Student: The target is a chromosome segregation ATPase from Vibrio, or possibly one domain of it: MCGRILLVLTLFIYSLEVYPSQVGNVKSIGEQIELIISSHTLVEDKSQALLGVDLNSNKIRDDVDEVLSQLAMSEVDKEFITRYIKYSFGILAYDFSKNMAESRTFANSIYEELAKVRHCYKQTGVDGKDLYDSINAINILIFNTYERIVAYFNYESYIDVLNTNDKIVYDC

The starting binder is this nanobody: QLQLVESGGGLVQAGGSMRLSCAASGTISAAVYGWHRQAPGKQRELVAKIYEDFISYDDSVKGRFTISRDNTKNTVYLQMNSLKVEDTAVYYCAARIGLFAIEEYWGQGTQVTVSS

Co-folded model of the target and the binder:
Amino acid sequence: MCGRILLVLTLFIYSLEVYPSQVGNVKSIGEQIELIISSHTLVEDKSQALLGVDLNSNKIRDDVDEVLSQLAMSEVDKEFITRYIKYSFGILAYDFSKNMAESRTFANSIYEELAKVRHCYKQTGVDGKDLYDSINAINILIFNTYERIVAYFNYESYIDVLNTNDKIVYDC
Amino acid sequence: QLQLVESGGGLVQAGGSMRLSCAASGTISAAVYGWHRQAPGKQRELVAKIYEDFISYDDSVKGRFTISRDNTKNTVYLQMNSLKVEDTAVYYCAARIGLFAIEEYWGQGTQVTVSS
Repeated sequence: MCGRILLVLTLFIYSLEVYPSQVGNVKSIGEQIELIISSHTLVEDKSQALLGVDLNSNKIRDDVDEVLSQLAMSEVDKEFITRYIKYSFGILAYDFSKNMAESRTFANSIYEELAKVRHCYKQTGVDGKDLYDSINAINILIFNTYERIVAYFNYESYIDVLNTNDKIVYDC
Repeated sequence: QLQLVESGGGLVQAGGSMRLSCAASGTISAAVYGWHRQAPGKQRELVAKIYEDFISYDDSVKGRFTISRDNTKNTVYLQMNSLKVEDTAVYYCAARIGLFAIEEYWGQGTQVTVSS
């Protein structure tokens, strides 16, 4: 338990120490998420079940919904961030530990949608560094147990980045 | 902040073996390492990836190639056995500082040529 949590927290901490605070200005989505997590006010879902608790059946784990409810963000930000989160939970909804042809298909489909969301969100004018920091914070929040990190690694192992990127049609 | 230097490439006969090394140096440690390769006229493709004790291989190299890391030397290895002419490529080491980090650090590559 501690070793798995420490690895995730270590990655998160090292990412945070690179960025000076933007206190006094509008905080990026990533900065807001980092503050919520570091305040220790969130009861994170650390259950063994990959998907965790989703009482309202919106395809978003309840602890992540709680974070979303606390974010100060525009309607445009909310649309893209929510879409990114929902597609990311697709990684936890399928068992990628099995080496099956459909695992490759589902993994690359999820990757394509996440790549489209990143690309189209950047086109709205969000700062590129803020975008990447926000995505990193979202991933740390979602993939917050050893089993969830394993699921992410298995998913990512099927991704054919170069071939998939070449075929993406960006329709923003 | 992180530099990667590949070594160990060269010319080898089909059926032979070769070991590539990727030495990492800099002010930060990487969590994820991968080997990619690019054959002439083809796109760069992932060959193998390692994160802690989790390892993944492309199907074309399973059972022939082994990725490993030595954290005390900050070095990642690719042991390539039963080499085939189609394994001829420039091999690149890649690293990320975290599993979810988008930024990848790349070495300059090392040529592997497999002759029949």

Where do they meet?

Tutor: On a mostly helical surface. From the binder's CDR2 loop, Lys49, Tyr51 and Phe54 gather around target Phe153, while Ser56 hydrogen-bonds to target Ser157. From CDR3, Leu99 and Phe100 meet target Tyr152, and Ile102 rests on target Tyr132. Binder Lys49 and Arg96 both form salt bridges with target Glu156.

All structures and outcomes here are computed, not measured. Numbering runs sequentially along each chain rather than by an antibody scheme, and mutations are always in the binder. Each trial builds on the baseline, the best design so far.

Student: If the binder carried p.Lys49Leu/p.Glu52Val/p.Ile55Trp, would its binding get stronger?

Tutor: No, it is predicted to weaken greatly instead, with no reliable bound pose. Binder Lys49 lies against target Phe153 and pairs with Glu156, and uncharged leucine cannot make that salt bridge. This is a plausible cause, although the other mutations, at positions with little or no target contact, could disturb the loop.

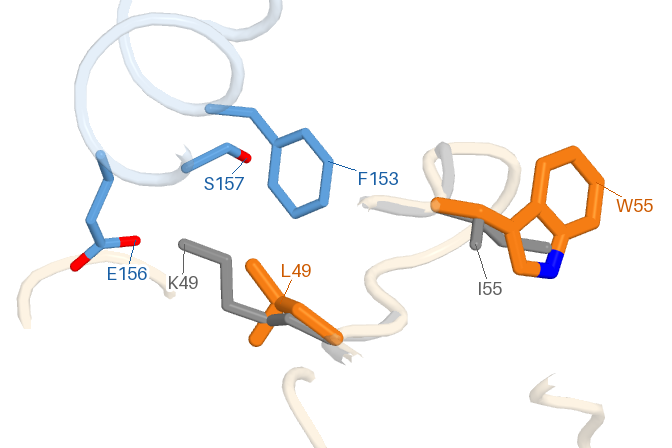
p.Lys49Leu/p.Ile55Trp overlaid on the baseline pose, with old side chains gray, new ones orange, and target Phe153, Glu156 and Ser157 blue. Throughout, dashed lines are the polar contacts of just the one model drawn; the text goes by what most predictions agree on, which may be fewer bonds.

Student: Estimate whether p.Tyr51Asp/p.Gly98Phe/p.Phe100His improves, impairs, or maintains binding.

Tutor: It likely impairs it severely, and no convincing complex emerges. Binder Tyr51 covers target Ile149 and Phe153, a greasy patch ill suited to aspartate. Binder Phe100 nestles among target Asn139, Ile140, Phe143 and Tyr152, where the smaller, more polar histidine may fit poorly.

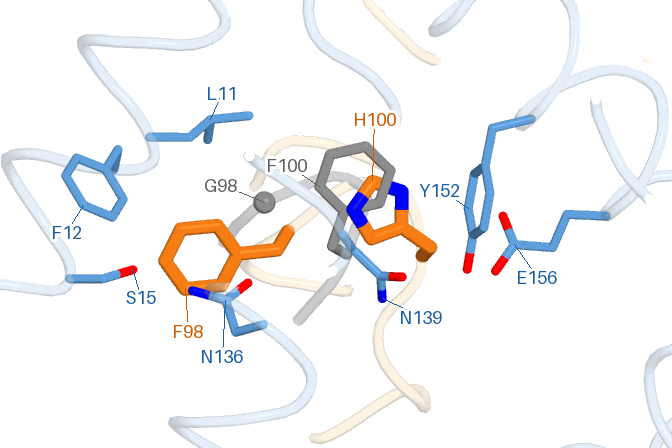
p.Gly98Phe/p.Phe100His overlaid on the baseline pose, near target Asn136, Asn139, Tyr152 and Glu156.

Student: Would you expect p.Phe54Val/p.Leu99Lys/p.Phe100Asn to destabilise the complex?

Tutor: Yes, it is likely much destabilised. The variant cannot be placed with confidence, so only the old contacts offer clues. Binder Phe54 spans target Tyr146, Val150 and Phe153, and valine has less reach. Meanwhile, two hydrophobic binder residues beside target Tyr152 become charged or polar.

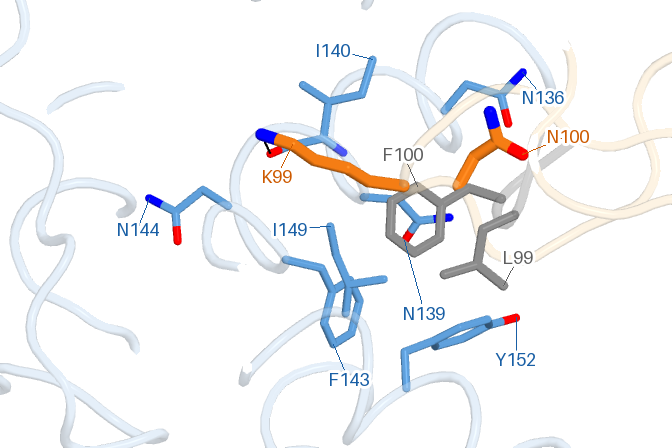
p.Leu99Lys/p.Phe100Asn with target Asn139, Ile140, Phe143, Ile149 and Tyr152.

Student: Does the p.Ile50Tyr/p.Phe54Met/p.Phe100Ser variant still hold onto the target as well as before?

Tutor: No, it is predicted to hold on far less well, in no clear orientation. Binder Ile50 only grazes target Phe153, so the likelier cost is losing two well-packed rings. Serine in particular would fill little of the space that binder Phe100 occupies.

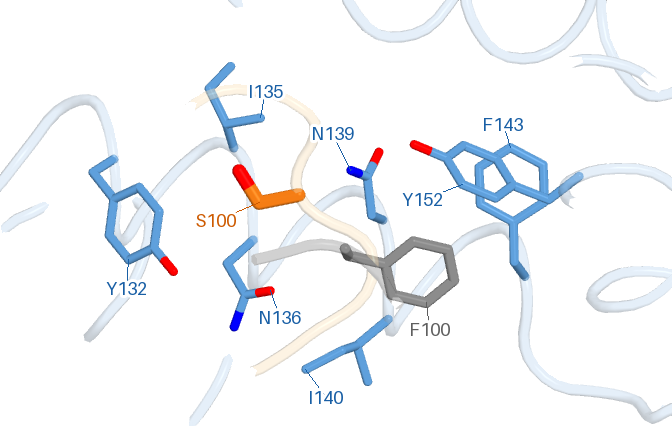
p.Phe100Ser with target Asn139, Ile140, Phe143 and Tyr152.

Student: Does p.Tyr33Val/p.Ile102Leu make this a better binder?

Tutor: Yes, by prediction it does, and it becomes the baseline. Binder Leu102 keeps the contact with target Tyr132 and adds Arg118, perhaps because leucine branches farther from the backbone. Binder Tyr51 loses touch with target Ile149. Position 33, in CDR1, makes no lasting contact either way, but could contribute indirectly.

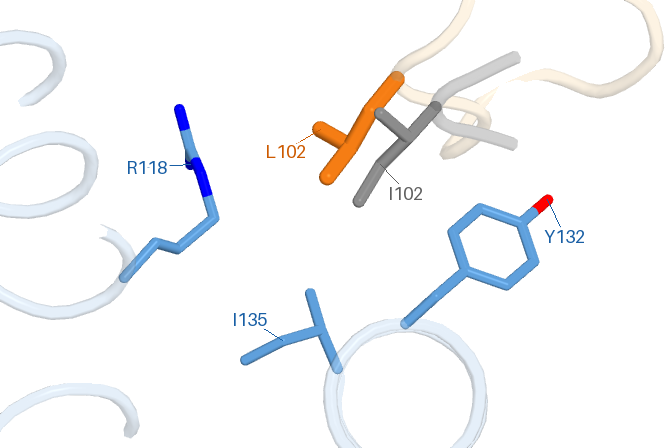
p.Ile102Leu with target Arg118, Tyr132 and Ile135.

Student: Rate p.Phe54Val/p.Leu99Thr as positive, negative, or null for affinity.

Tutor: Strongly negative, most likely, with no dependable pose. In this baseline, binder Phe54 touches target Tyr146, Ile149, Val150 and Phe153, and binder Leu99 touches target Tyr152. Both replacements are shorter and branch close to the backbone, so they may fall short of those surfaces.

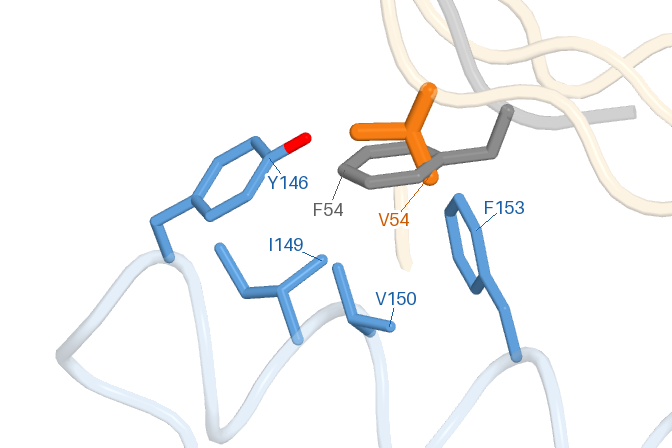
p.Phe54Val with target Tyr146, Ile149, Val150 and Phe153.

Student: If the binder carried p.Tyr51Trp/p.Ile97Pro, would its binding get stronger?

Tutor: No, predicted binding stays about the same, so the baseline stands. The larger binder Trp51 reaches target Ile149 as well as Phe153, while position 97 remains without steady contact. However, hydrogen bonds from binder Gln43 to target Asn163 and from binder Ser56 to target Ser157 disappear. Gains and losses may cancel.

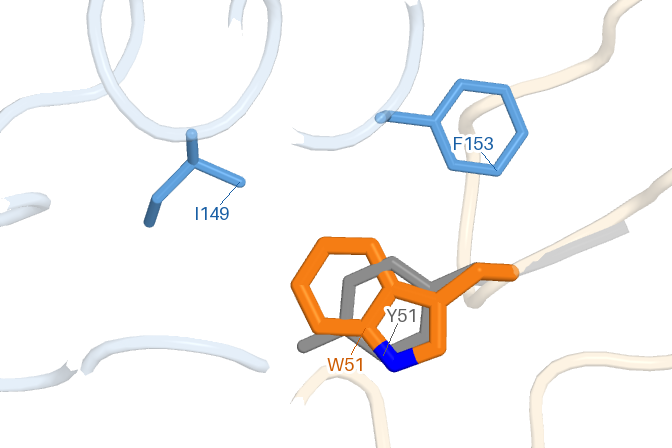
p.Tyr51Trp with target Ile149 and Phe153.

Student: Estimate whether p.Lys49Val/p.Arg96Leu/p.Phe100Val improves, impairs, or maintains binding.

Tutor: It likely impairs it badly, leaving no trustworthy pose. The binder gives up both positive charges that pair with target Glu156, along with the ring that meets target Phe143 and Tyr152. Either loss could matter, and this trial cannot separate them.

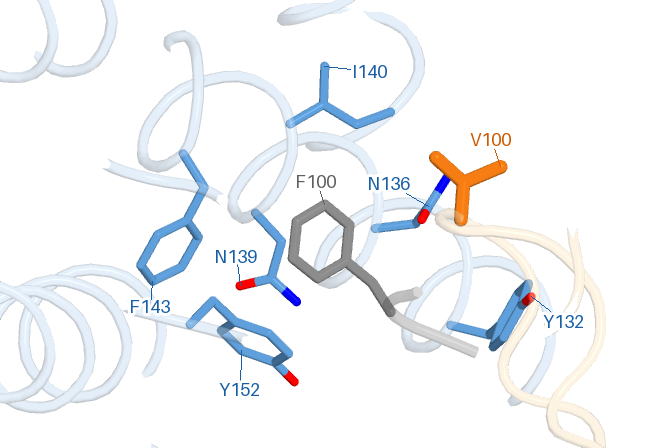
p.Phe100Val overlaid on the baseline pose, near target Asn139, Ile140, Phe143 and Tyr152.

Student: Would you expect p.Tyr51Phe/p.Leu99Tyr/p.Phe100Tyr to destabilise the complex?

Tutor: Yes, it is likely heavily destabilised, and its geometry is unresolved. Binder position 51 keeps a ring to offer target Phe153, but positions 99 and 100 both gain bulk and a hydroxyl beside target Tyr152. Crowding, or burying a hydroxyl without a partner, could be responsible.

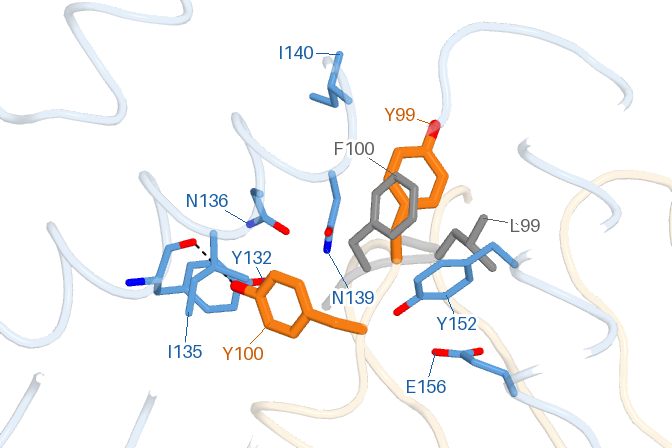
p.Leu99Tyr/p.Phe100Tyr with target Asn136, Asn139, Ile140 and Tyr152.

Student: Does the p.Ser56Asn/p.Leu99Met/p.Ala101Leu variant hold on as well as the baseline?

Tutor: No, its modelled hold is much weaker, and the pose shifts. Binder Met99 leaves target Tyr152 for Ile149 and Phe153, and binder Asn56 lacks serine's hydrogen bond to target Ser157. Unlike alanine, binder Leu101 engages target Tyr111, Ile159 and Val161, with a backbone hydrogen bond to Tyr152. The new contacts apparently do not repay disturbing the old arrangement.

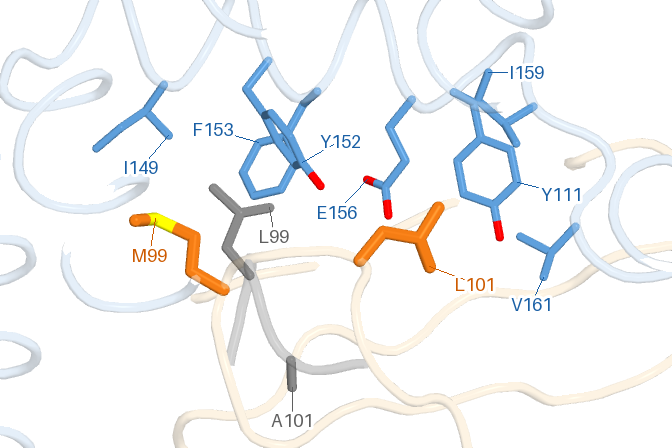
p.Leu99Met/p.Ala101Leu with target Tyr111, Ile149, Tyr152, Phe153, Ile159 and Val161.

Student: Does p.Lys49Val/p.Leu102Glu make this a better binder?

Tutor: No, it is predicted to be a far worse one, without a credible pose. Valine cannot replace the salt bridge from binder Lys49 to target Glu156. Glutamate might seem a partner for target Arg118, but binder Leu102 offers that residue and Tyr132 nonpolar packing, which a carboxylate probably replaces poorly.

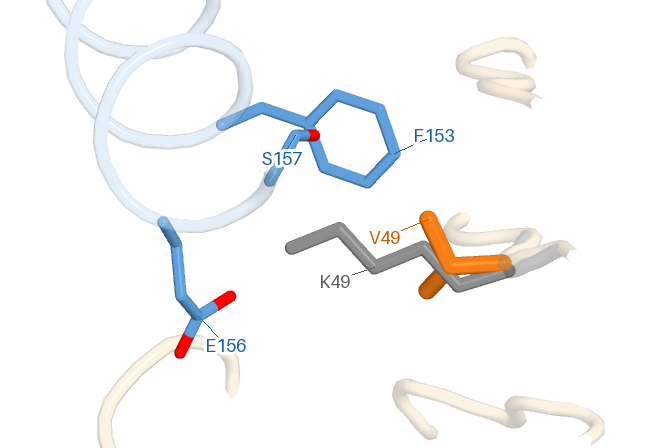
p.Lys49Val overlaid on the baseline pose, near target Phe153, Glu156 and Ser157.

Student: Rate p.Phe54Tyr/p.Ser56Leu/p.Leu102Pro as positive, negative, or null for affinity.

Tutor: Negative, most likely. Binder Tyr54 keeps most of phenylalanine's contacts but loses target Ile149. Binder Leu56 has no hydroxyl to bond with target Ser157, and binder Pro102 retains target Tyr132 but not Arg118. The pose also shifts, breaking framework contacts with target Leu162 and Asn163, so the cost may be spread out.

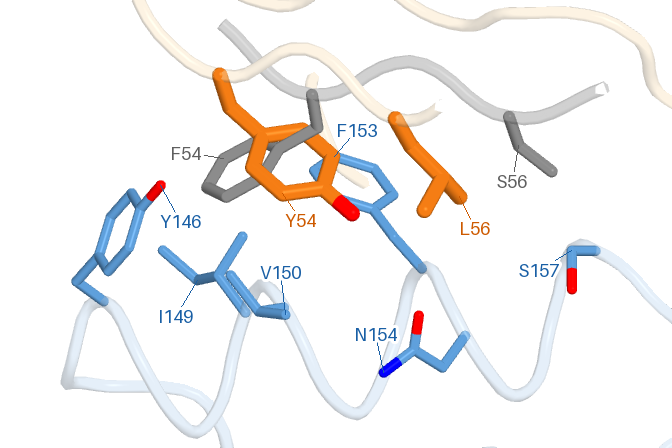
p.Phe54Tyr/p.Ser56Leu with target Tyr146, Ile149, Val150, Phe153 and Ser157.

Student: If the binder carried p.Tyr51Trp/p.Phe54Leu/p.Leu102Ile, would its binding get stronger?

Tutor: Yes, it is expected to get stronger, and this becomes the baseline. Binder Trp51 picks up target Ile149 just as position 54 gives it up, with leucine still covering target Tyr146, Val150 and Phe153. Binder Ile102 keeps the same partners. Tryptophan brings no net gain alongside p.Ile97Pro, so it may fit better beside a smaller residue at 54, though no variant isolates this.

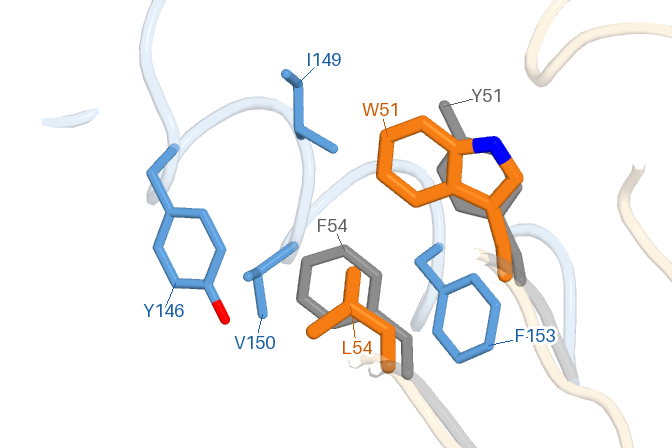
p.Tyr51Trp/p.Phe54Leu with target Tyr146, Ile149, Val150 and Phe153.

Student: Estimate whether p.Ser56Asn/p.Ile97Glu/p.Ile102Leu improves, impairs, or maintains binding.

Tutor: It likely improves it, and all three mutations enter the baseline. Binder Asn56, whose amide can both donate and accept hydrogen bonds, keeps the bond to target Ser157 and adds one to Asn154. It makes neither in the earlier shifted pose, so its value seems to depend on context. Binder Glu97 has no stable contact, Leu102 stays on target Arg118 and Tyr132, and binder Arg44 leaves target Leu162.

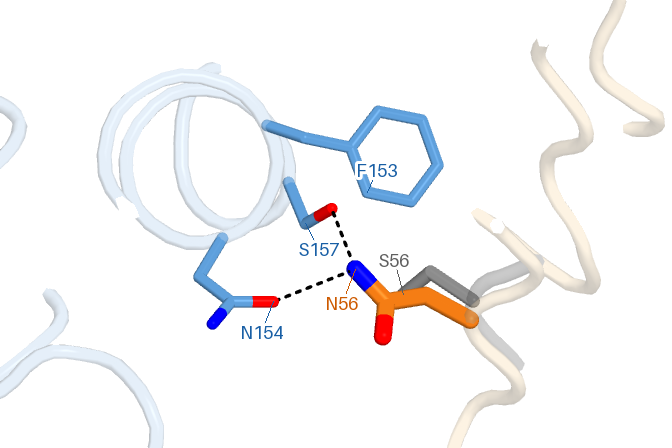
p.Ser56Asn with target Phe153, Asn154 and Ser157.

Student: Would you expect p.Ile50Asp/p.Phe100Pro/p.Leu102Tyr to destabilise the complex?

Tutor: Yes, it is likely greatly destabilised, with no well-defined pose. Proline removes the binder ring that sits against target Phe143 and Tyr152, and may bend CDR3. Tyrosine could crowd target Arg118, while a charge at binder position 50, which scarcely meets the target, could unsettle CDR2.

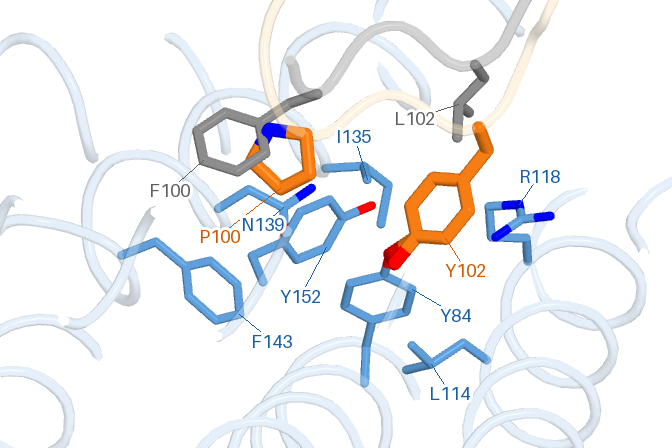
p.Phe100Pro/p.Leu102Tyr with target Arg118, Ile135, Asn139, Phe143 and Tyr152.

Student: Does the p.Asp53Ser/p.Asn56Leu/p.Phe100Trp variant still hold on as well?

Tutor: No, it is computed to hold on far less well. Binder Leu56 forfeits the hydrogen bonds to target Asn154 and Ser157. Binder Trp100 trades target Ile140 for Asn136, suggesting that the larger ring sits differently. Binder Asp53 only brushes target Tyr146, so replacing it probably matters less.

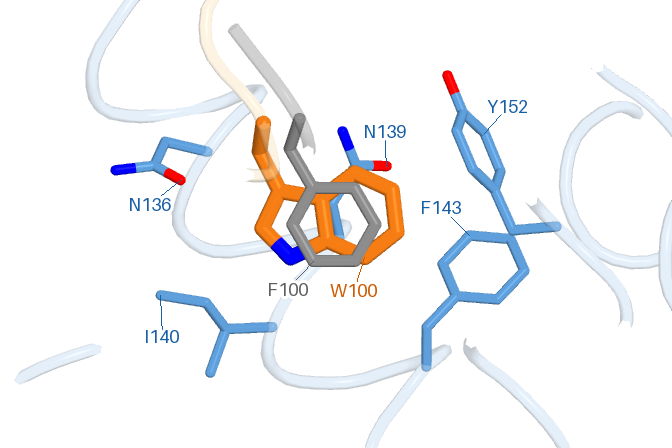
p.Phe100Trp with target Asn136, Asn139, Ile140, Phe143 and Tyr152.

Student: Does p.Trp51Met/p.Leu99Phe/p.Phe100Met make this a better binder?

Tutor: No, a much worse one, by prediction. Binder Met100 keeps only target Asn139, losing Ile140, Phe143 and Tyr152. Binder Met51 loses target Ile149, although binder Phe99 gains it. Flexible methionine seems a poor substitute for a broad, flat ring here, even though both are hydrophobic.

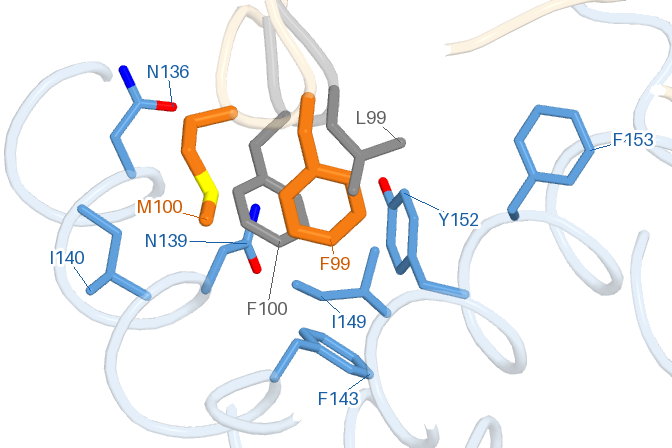
p.Leu99Phe/p.Phe100Met with target Asn139, Ile140, Phe143, Ile149 and Tyr152.

Student: Which design ranks highest overall?

Tutor: The one carrying p.Tyr33Val/p.Tyr51Trp/p.Phe54Leu/p.Ser56Asn/p.Ile97Glu/p.Ile102Leu relative to the start. It is predicted to bind far better than the starting nanobody, with a confidently modelled interface. Its sequence is: QLQLVESGGGLVQAGGSMRLSCAASGTISAAVVGWHRQAPGKQRELVAKIWEDLINYDDSVKGRFTISRDNTKNTVYLQMNSLKVEDTAVYYCAAREGLFALEEYWGQGTQVTVSS

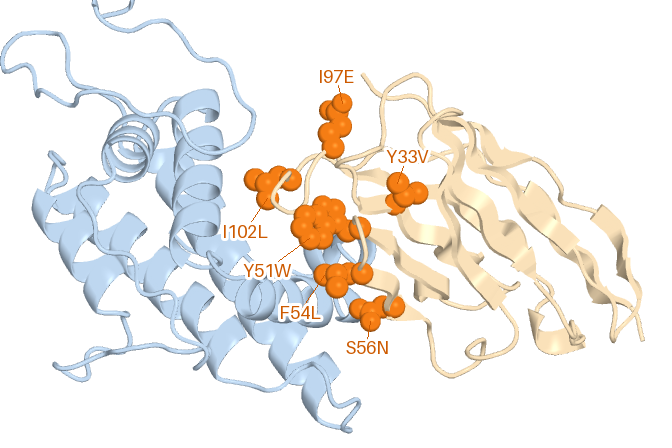
The whole final complex, with the target pale blue, the binder pale orange, and side chains that differ from the start as orange spheres.

Student: So what does this target want from a binder?

Tutor: In CDR3, the predictions favor phenylalanine at 100, against target Asn139, Ile140, Phe143 and Tyr152, and leucine at 99, also against Tyr152. Position 102 suits leucine or isoleucine, lying on target Arg118 and Tyr132.

In CDR2, they favor a large aromatic at 51 with leucine at 54, together covering target Tyr146, Ile149, Val150 and Phe153. Position 56 suits a small hydrogen-bonding residue, with asparagine reaching both target Asn154 and Ser157 when the pose allows. Binder Lys49 and Arg96 supply positive charge for target Glu156.

The predictions argue against removing those charges, replacing binder Leu99 or Phe100 even with similar residues, and placing valine at 54, leucine at 56, or glutamate, proline or tyrosine at 102. Because every trial combines mutations, each of these preferences is an inference, with the most consistent support for keeping binder Phe100.